Q: The target is a ketopantoate reductase C-terminal domain-containing protein from Pseudomonadota.

Target sequence: MNSARCPFEKVILGAYAGCGKAQRSFIAERMEVDCTSDIALNNCLMLIKLVRENARFALKVTDTTERLPFGKEMKIMAGGLAGLKSVIRRQMEKQPGQADIRDIHDLVQEAQATFGSLTVLPYPEIMKSVAAFRLRKRGRAS

Starting binder: SRAIRALIRRLTAEFQAAKRSGNADAMRDVLSELYELGEDNPEADRVANRLFNEFPLFKERQRRQ

The two are predicted to dock like this:
């Protein structure tokens, strides 16, 4: 059994995306998300590493010490996945479709099939999506 | 920073009110405002992280209904 923690766990728990390989567990008072596939986990670990590396310049993150604010981390993760979906749809000459990412594993597989490798993705275009990503702000009714 | 602390307390109260009314979308919208404040304010960042942990538990309880 592979119980390794999903690198996009916060995105899944925050309801910005889902994944068919996600397994939720309730440990103490916290929910955690594990990945049920070694192959999917390794691809997501590679993807999030590459997204984080490229985001450093796009978000003007000059201090790479230990911890980004929670919102920046979520923006990088969710915005990176949204950007990935966008570049795949453009490459396949499709209109921008649903914003929802229902299955991160399917998205990553589609990226590999479309571009051949996660290392050759058009990260500059993906980073435009990261930089513009908004965490669903609706304005306050008060 | 007194004004920011008051805003953080207000947003926390709005989050709890959304939770009591069963409005998961409103909960997430309040969290997004706290994320924005937390980019420049460590207290807001800590509150955002703490309230974020409540959100998936709330969603799970709704799903079990």
């Amino acid at each position: 059994m592979n119980s390794a923690r999903c690198p996009f766990e916060k995105v899944i728990l925050g309801a910005y995306a889902g994944c068919g390989k996600a397994q939720r567990s309730f440990i103490a008072e916290r929910m955690e998300v594990d990945c049920t596939s070694d192959i999917a986990l390794n691809n997501c670990l590679m993807l999030i590493k590459l997204v984080r590396e490229n985001a450093r310049f796009a978000l003007k993150v000059t201090d790479t010490t230990e911890r980004l604010p929670f919102g920046k981390e979520m923006k990088i993760m969710a915005g990176g996945l949204a950007g990935l979906k966008s570049v795949i749809r453009r490459q396949m000459e499709k209109q921008p479709g649903q914003a929802d990412i229902r299955d991160i594993h399917d998205l990553v597989q589609e990226a590999q099939a479309t571009f051949g490798s996660l290392t050759v993705l058009p990260y500059p275009e993906i980073m435009k999506s990261v930089a513009a990503f908004r965490l669903r702000k609706r304005g306050r009714a008060s | 920073s007194r004004a920011i602390r008051a805003l953080i307390r207000r947003l926390t109260a709005e989050f709890q009110a959304a939770k009591r009314s069963g409005n998961a979308d409103a909960m997430r919208d309040v969290l997004s405002e706290l994320y924005e404040l937390g980019e420049d304010n460590p207290e807001a960042d800590r509150v955002a992280n703490r309230l974020f942990n409540e959100f998936p538990l709330f969603k799970e309880r709704q799903r079990r209904q």

All structures and binding effects here are predicted from modelled interfaces, not measured. What do the binder mutations E33D, N53Q and K59S do together?

A: Computed binding is essentially unchanged, so the start remains the running best. In helix 2, Asp33 gains a salt bridge to target Arg136. In helix 3, Gln53 grazes target Arg30 as asparagine does, and Ser59 loses a faint touch on target Ala15.

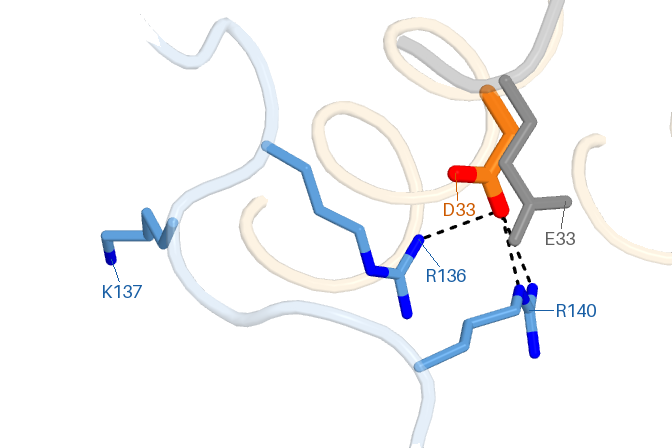
E33D near Arg136, Lys137 and Arg140, with the old side chain gray, the new one orange and target residues blue. Only one of the repeated predictions is pictured each time, with dashes for its possible hydrogen bonds; only those that persist from model to model count as bonds in the text.

Q: What about N49R, in helix 3?

A: It is predicted to strengthen binding and becomes the running best. Like asparagine, arginine rests against target Phe70, but it also hydrogen-bonds to the backbone of Leu68. That extra reach may outweigh the like charge of nearby target Arg67.

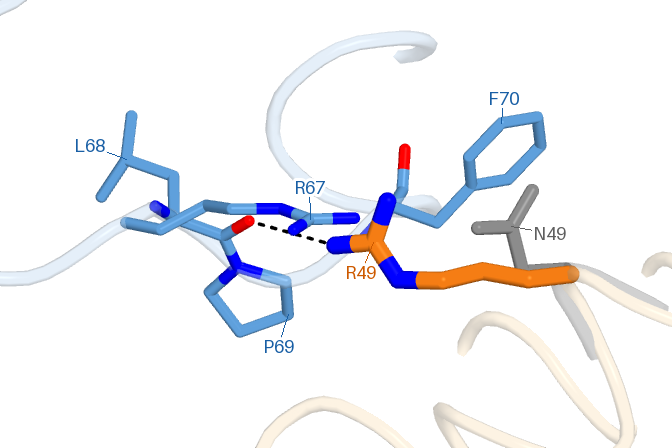
N49R beside target Arg67, Leu68, Pro69 and Phe70.

Q: And S32Q, in helix 2?

A: Computed binding goes down, so serine stays. Glutamine keeps serine's contacts with target Leu135 and Arg136 and adds a hydrogen bond to Tyr16. These contacts don't explain the drop.

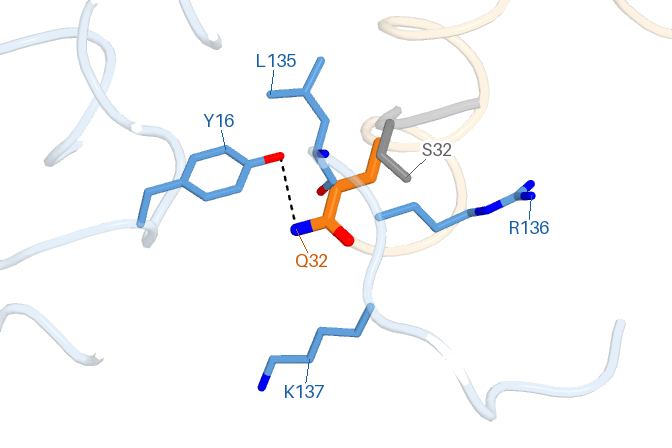
S32Q among target Tyr16, Leu135 and Arg136.

Q: How does a step combining E33F, Y35K and F52H fare?

A: It ranks far lower, with no reliable bound structure, and is dropped. It removes Glu33's salt bridge to target Arg140 and replaces the aromatics Tyr35 and Phe52, which flank target Phe70, with more polar groups. Any of these could be responsible.

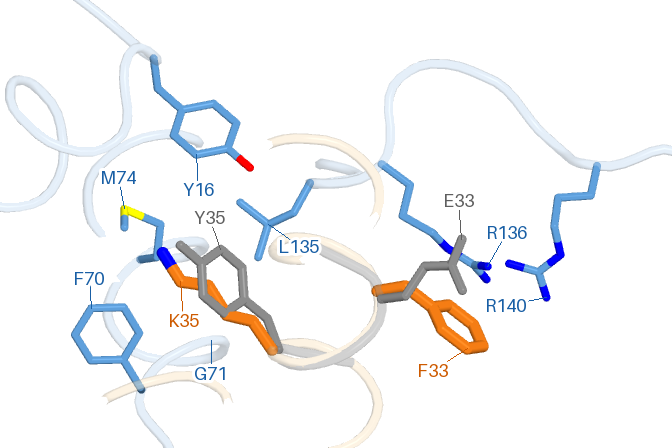
E33F and Y35K laid onto the earlier pose, near target Phe70, Leu135 and Arg140.

Q: What about R28M, E36Y and F52R?

A: The set is predicted to weaken binding greatly and is discarded. The binder docks differently: Met28 leaves target Ala15 for Arg24, Phe26 and Met31, and Arg52 moves to Phe26. Tyr36 abandons a salt bridge with target Arg136 for the largely nonpolar patch Phe52 normally covers, which may be unsuited to arginine.

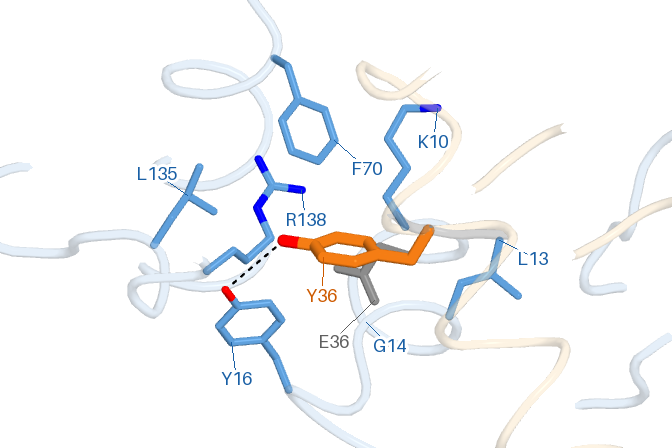
E36Y near target Leu13, Tyr16 and Phe70, with the old binder laid onto the new pose.

Q: What does E33D do alone?

A: It ranks higher and joins N49R in the running best. Glutamate pairs with target Arg140, whereas the shorter aspartate bridges both Arg136 and Arg140. Binder Glu36 gives up Arg136, but Asp29 engages Arg136 and Arg138. The acids seem better arranged along this basic loop.

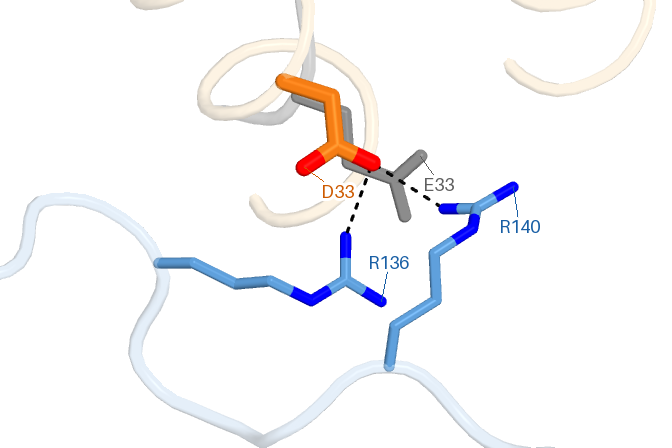
E33D with target Arg136 and Arg140.

Q: Next, S32A, E39L and R49N?

A: Together they are predicted to be harmful and are not kept. Ala32 preserves serine's contacts, and Leu39, in helix 2, sits more firmly on target Gly71 and Lys72. Asn49 loses the bond to target Leu68. Undoing the earlier gain is a plausible cause, though not isolated here.

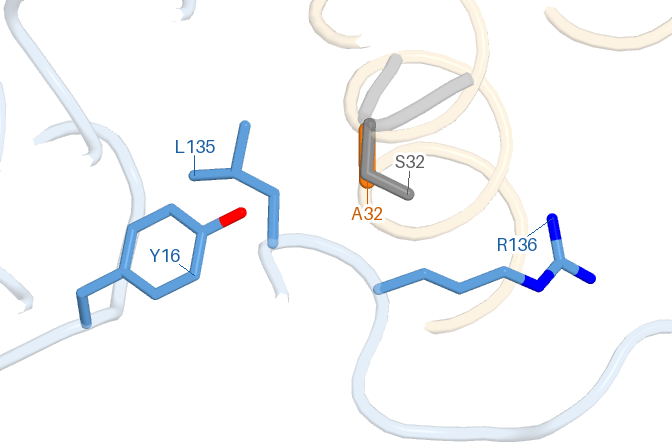
S32A near target Tyr16, Leu135 and Arg136.

Q: And E14D, in helix 1?

A: It is predicted to be harmless, but is not adopted. The shorter acid loses the salt bridge to target Arg140, suggesting that this link is dispensable.

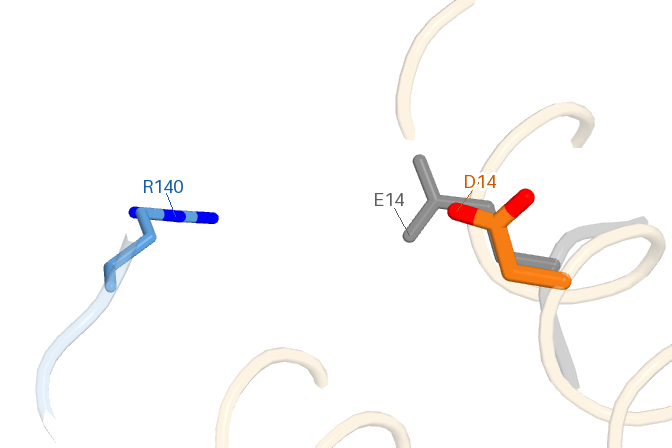
E14D near target Arg140.

Q: What does N53S change?

A: Computed binding holds level, and the running best stands. Asparagine only brushes target Arg30 and serine makes no lasting contact, so little seems at stake.

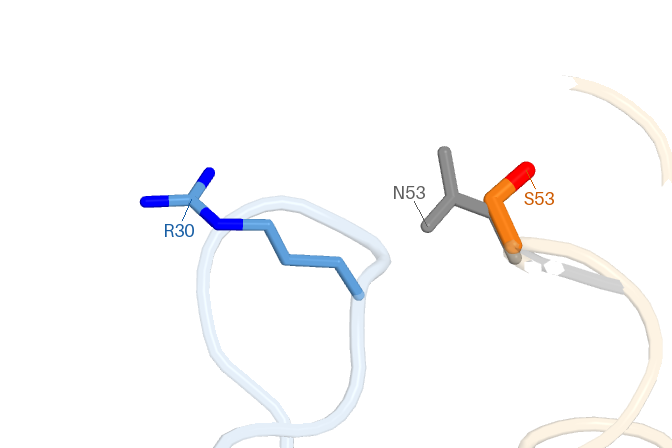
N53S near target Arg30.

Q: How about D45Y, in helix 3?

A: Computed binding falls steeply, no dependable pose emerges, and aspartate stays. Asp45 lies against target Pro69 and accepts a hydrogen bond from Phe70's backbone. A bulky ring probably cannot fit there and replace that bond.

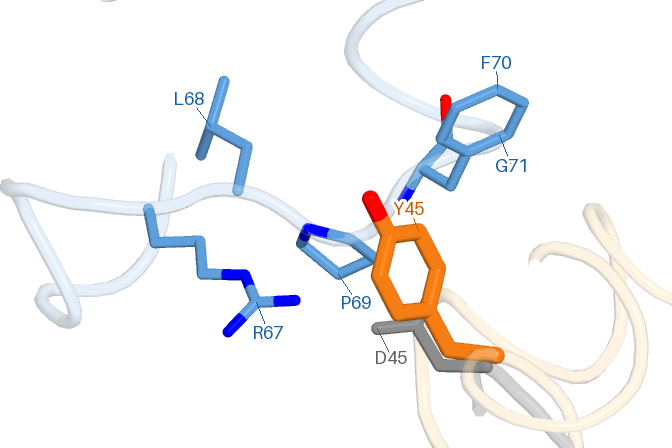
D45Y laid onto the earlier pose, by target Pro69 and Phe70.

Q: And D33A?

A: It is predicted to weaken binding and is rejected. Alanine touches target Arg136 but cannot form salt bridges with it or Arg140, and binder Asp29 also lets go of Arg136. The negative charge appears to matter.

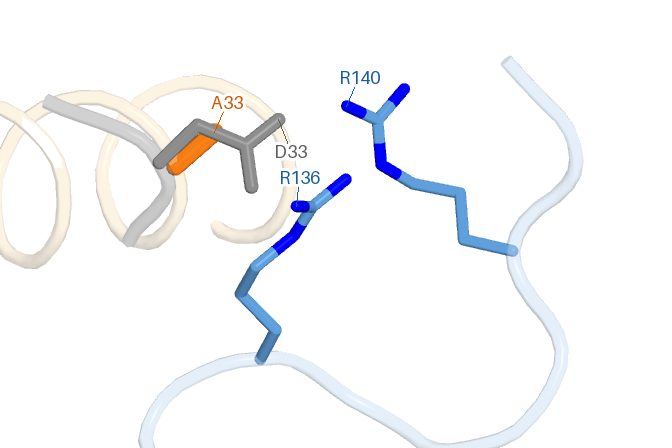
D33A with target Arg136 and Arg140.

Q: What about K59F?

A: It ranks lower, so lysine stays. Phenylalanine lies against target Ala15, which lysine only skims. Binder Glu60 and Arg63 both approach target Arg24, one attracted and one repelled, leaving no clear explanation for the loss.

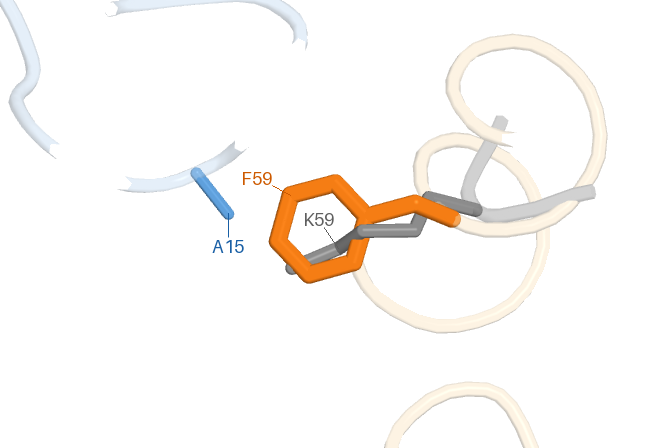
K59F beside target Ala15.

Q: How do D25M, D29W and F52W fare together?

A: They are predicted to be very harmful and are dropped. In helix 2, Met25 and Trp29 make no stable target contact, forfeiting Asp29's hold on target Arg136 and Arg138. Trp52 keeps target Lys10, Leu13 and Phe70 but loses Gly14 and Met74. Lost charge and a poorer ring fit may both contribute.

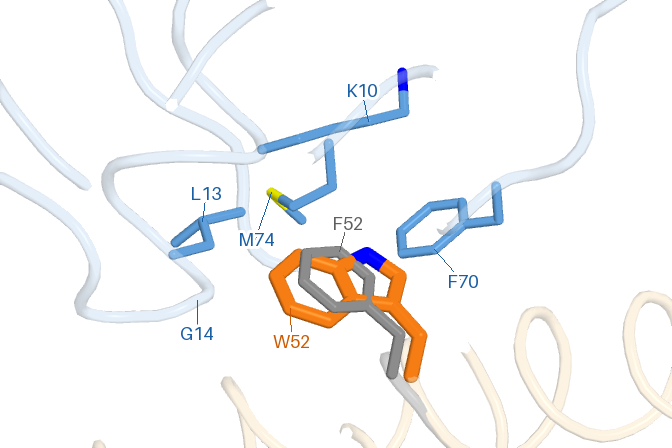
F52W among target Lys10, Leu13, Gly14, Phe70 and Met74.

Q: And D45E?

A: The ranking barely moves, and aspartate is retained. Glutamate keeps the hydrogen bond to target Phe70's backbone, so either acid seems to serve. Binder Arg49 loses its bond to target Leu68, hinting that this bond may not be all arginine offers.

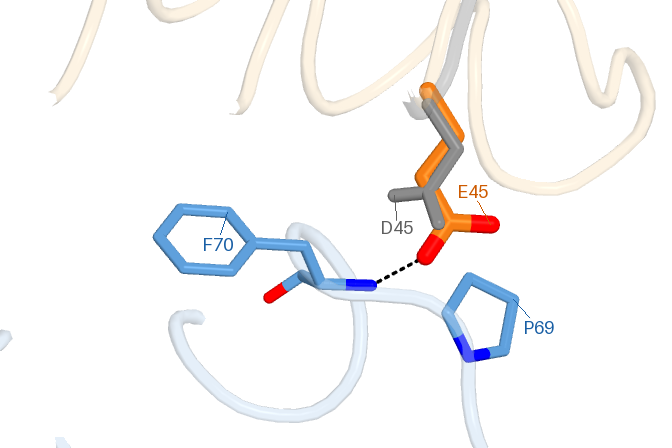
D45E by target Pro69 and Phe70.

Q: What about R10V, in helix 1?

A: It is predicted to be neutral and is not carried forward. Valine removes a positive charge near target Arg140 and makes no regular contact, so that repulsion is probably minor.

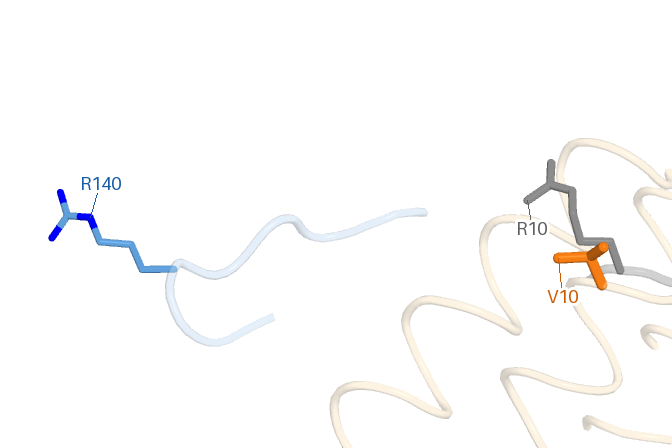
R10V near target Arg140.

Q: What does S32Q do now that Asp33 is present?

A: Computed binding goes down again, and serine remains. Glutamine hydrogen-bonds to target Tyr16 and Leu135's backbone, but binder Asp29 loses target Arg136, and binder Tyr35 loses target Met74. The longer side chain may unsettle its neighbours.

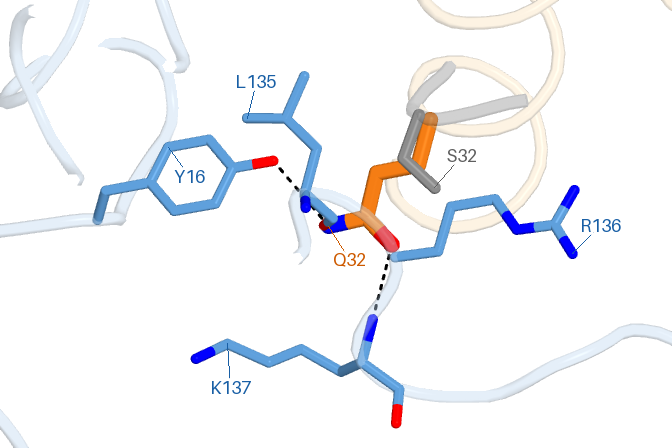
S32Q near target Tyr16, Leu135, Arg136 and Lys137.

Q: And S32Q with Y35M and R64F?

A: This step ranks about level, leaving the running best in place. Gln32 makes the same bonds, Met35 keeps only target Phe70 of tyrosine's partners, and position 64 in helix 3 stays off the interface. Something apparently offsets glutamine's cost, perhaps binder Arg28 moving from target Lys137 to Gly14's backbone.

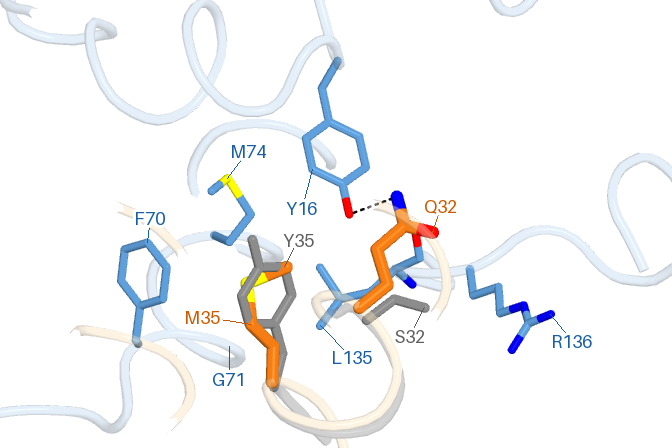
Y35M and S32Q near target Tyr16, Phe70, Met74 and Leu135.

Q: What about D33K?

A: The mutation is predicted to weaken binding and is rejected. Lysine loses the salt bridges to target Arg136 and Arg140, while binder Glu14 and Asp29 lose theirs too. A positive charge likely suits this arginine cluster poorly.

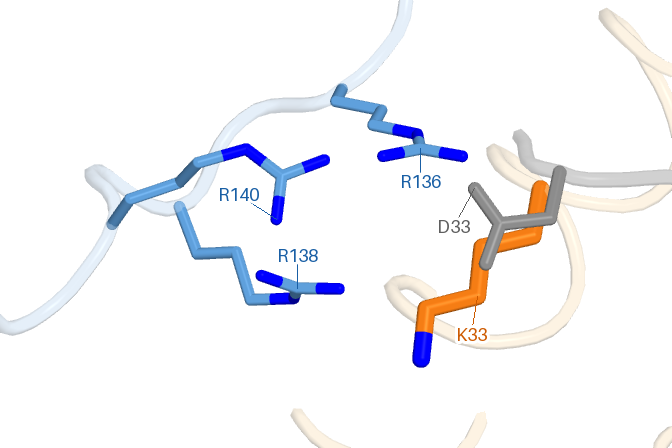
D33K near target Arg136, Arg138 and Arg140.

Q: How about R28H, S32G and E39I?

A: Computed binding goes up, making this the running best. Arg28 sits against the like-charged target Lys137, whereas His28 hydrogen-bonds to Gly14's backbone and rests on Ala15 and Tyr16. Gly32 only lightly touches the target, perhaps making room for binder Tyr35 to reach target Tyr16. Ile39 settles onto target Gly71 and Lys72, and binder Glu36 gains a salt bridge to target Lys75. No mutation can be credited alone.

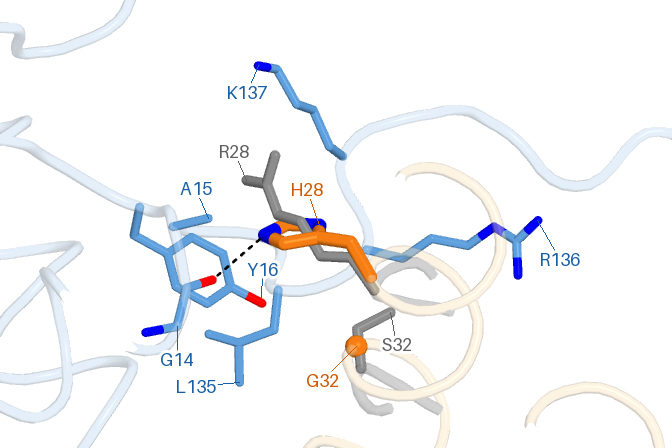
R28H and S32G near target Gly14, Ala15, Tyr16, Leu135 and Lys137.

Q: Which design is best overall?

A: That one, carrying R28H, S32G, E33D, E39I and N49R. It ranks far higher than the start, with a confidently predicted interface.

Final binder: SRAIRALIRRLTAEFQAAKRSGNADAMHDVLGDLYELGIDNPEADRVARRLFNEFPLFKERQRRQ

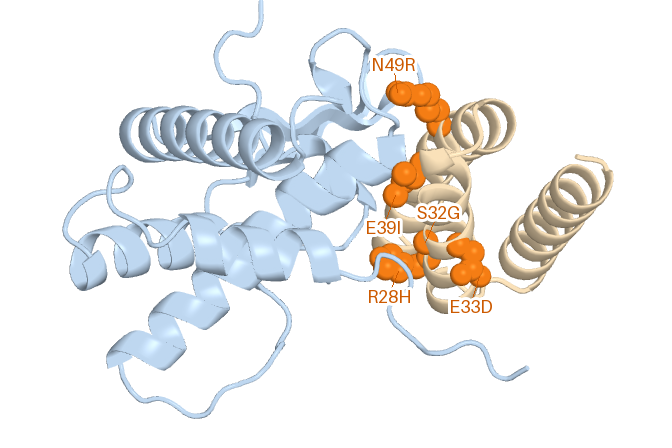
The final complex, target pale blue and binder pale orange, with side chains that differ from the start as orange spheres.

Q: What does this target want from a binder?

A: The predictions favor acids facing the target's Arg136, Arg138 and Arg140, especially aspartate at binder position 33, supported by Asp29. Along the target's Leu68 to Phe70 stretch, they favor arginine at binder position 49 and an acid at 45 to bond with the backbone.

The modelled nonpolar core has binder Phe52 on target Leu13, Gly14, Phe70 and Met74, with binder Tyr35 on Phe70's other flank and Phe55, Pro56 and Leu57 extending the contact. Every Phe52 replacement ranks far lower, though always alongside other mutations. Histidine at 28, glycine at 32 and isoleucine at 39 are favored as a set, while binder positions 10, 14 and 53 appear tolerant.

The predictions argue against alanine or lysine at 33, tyrosine at 45, phenylalanine at 59 and glutamine introduced alone at 32.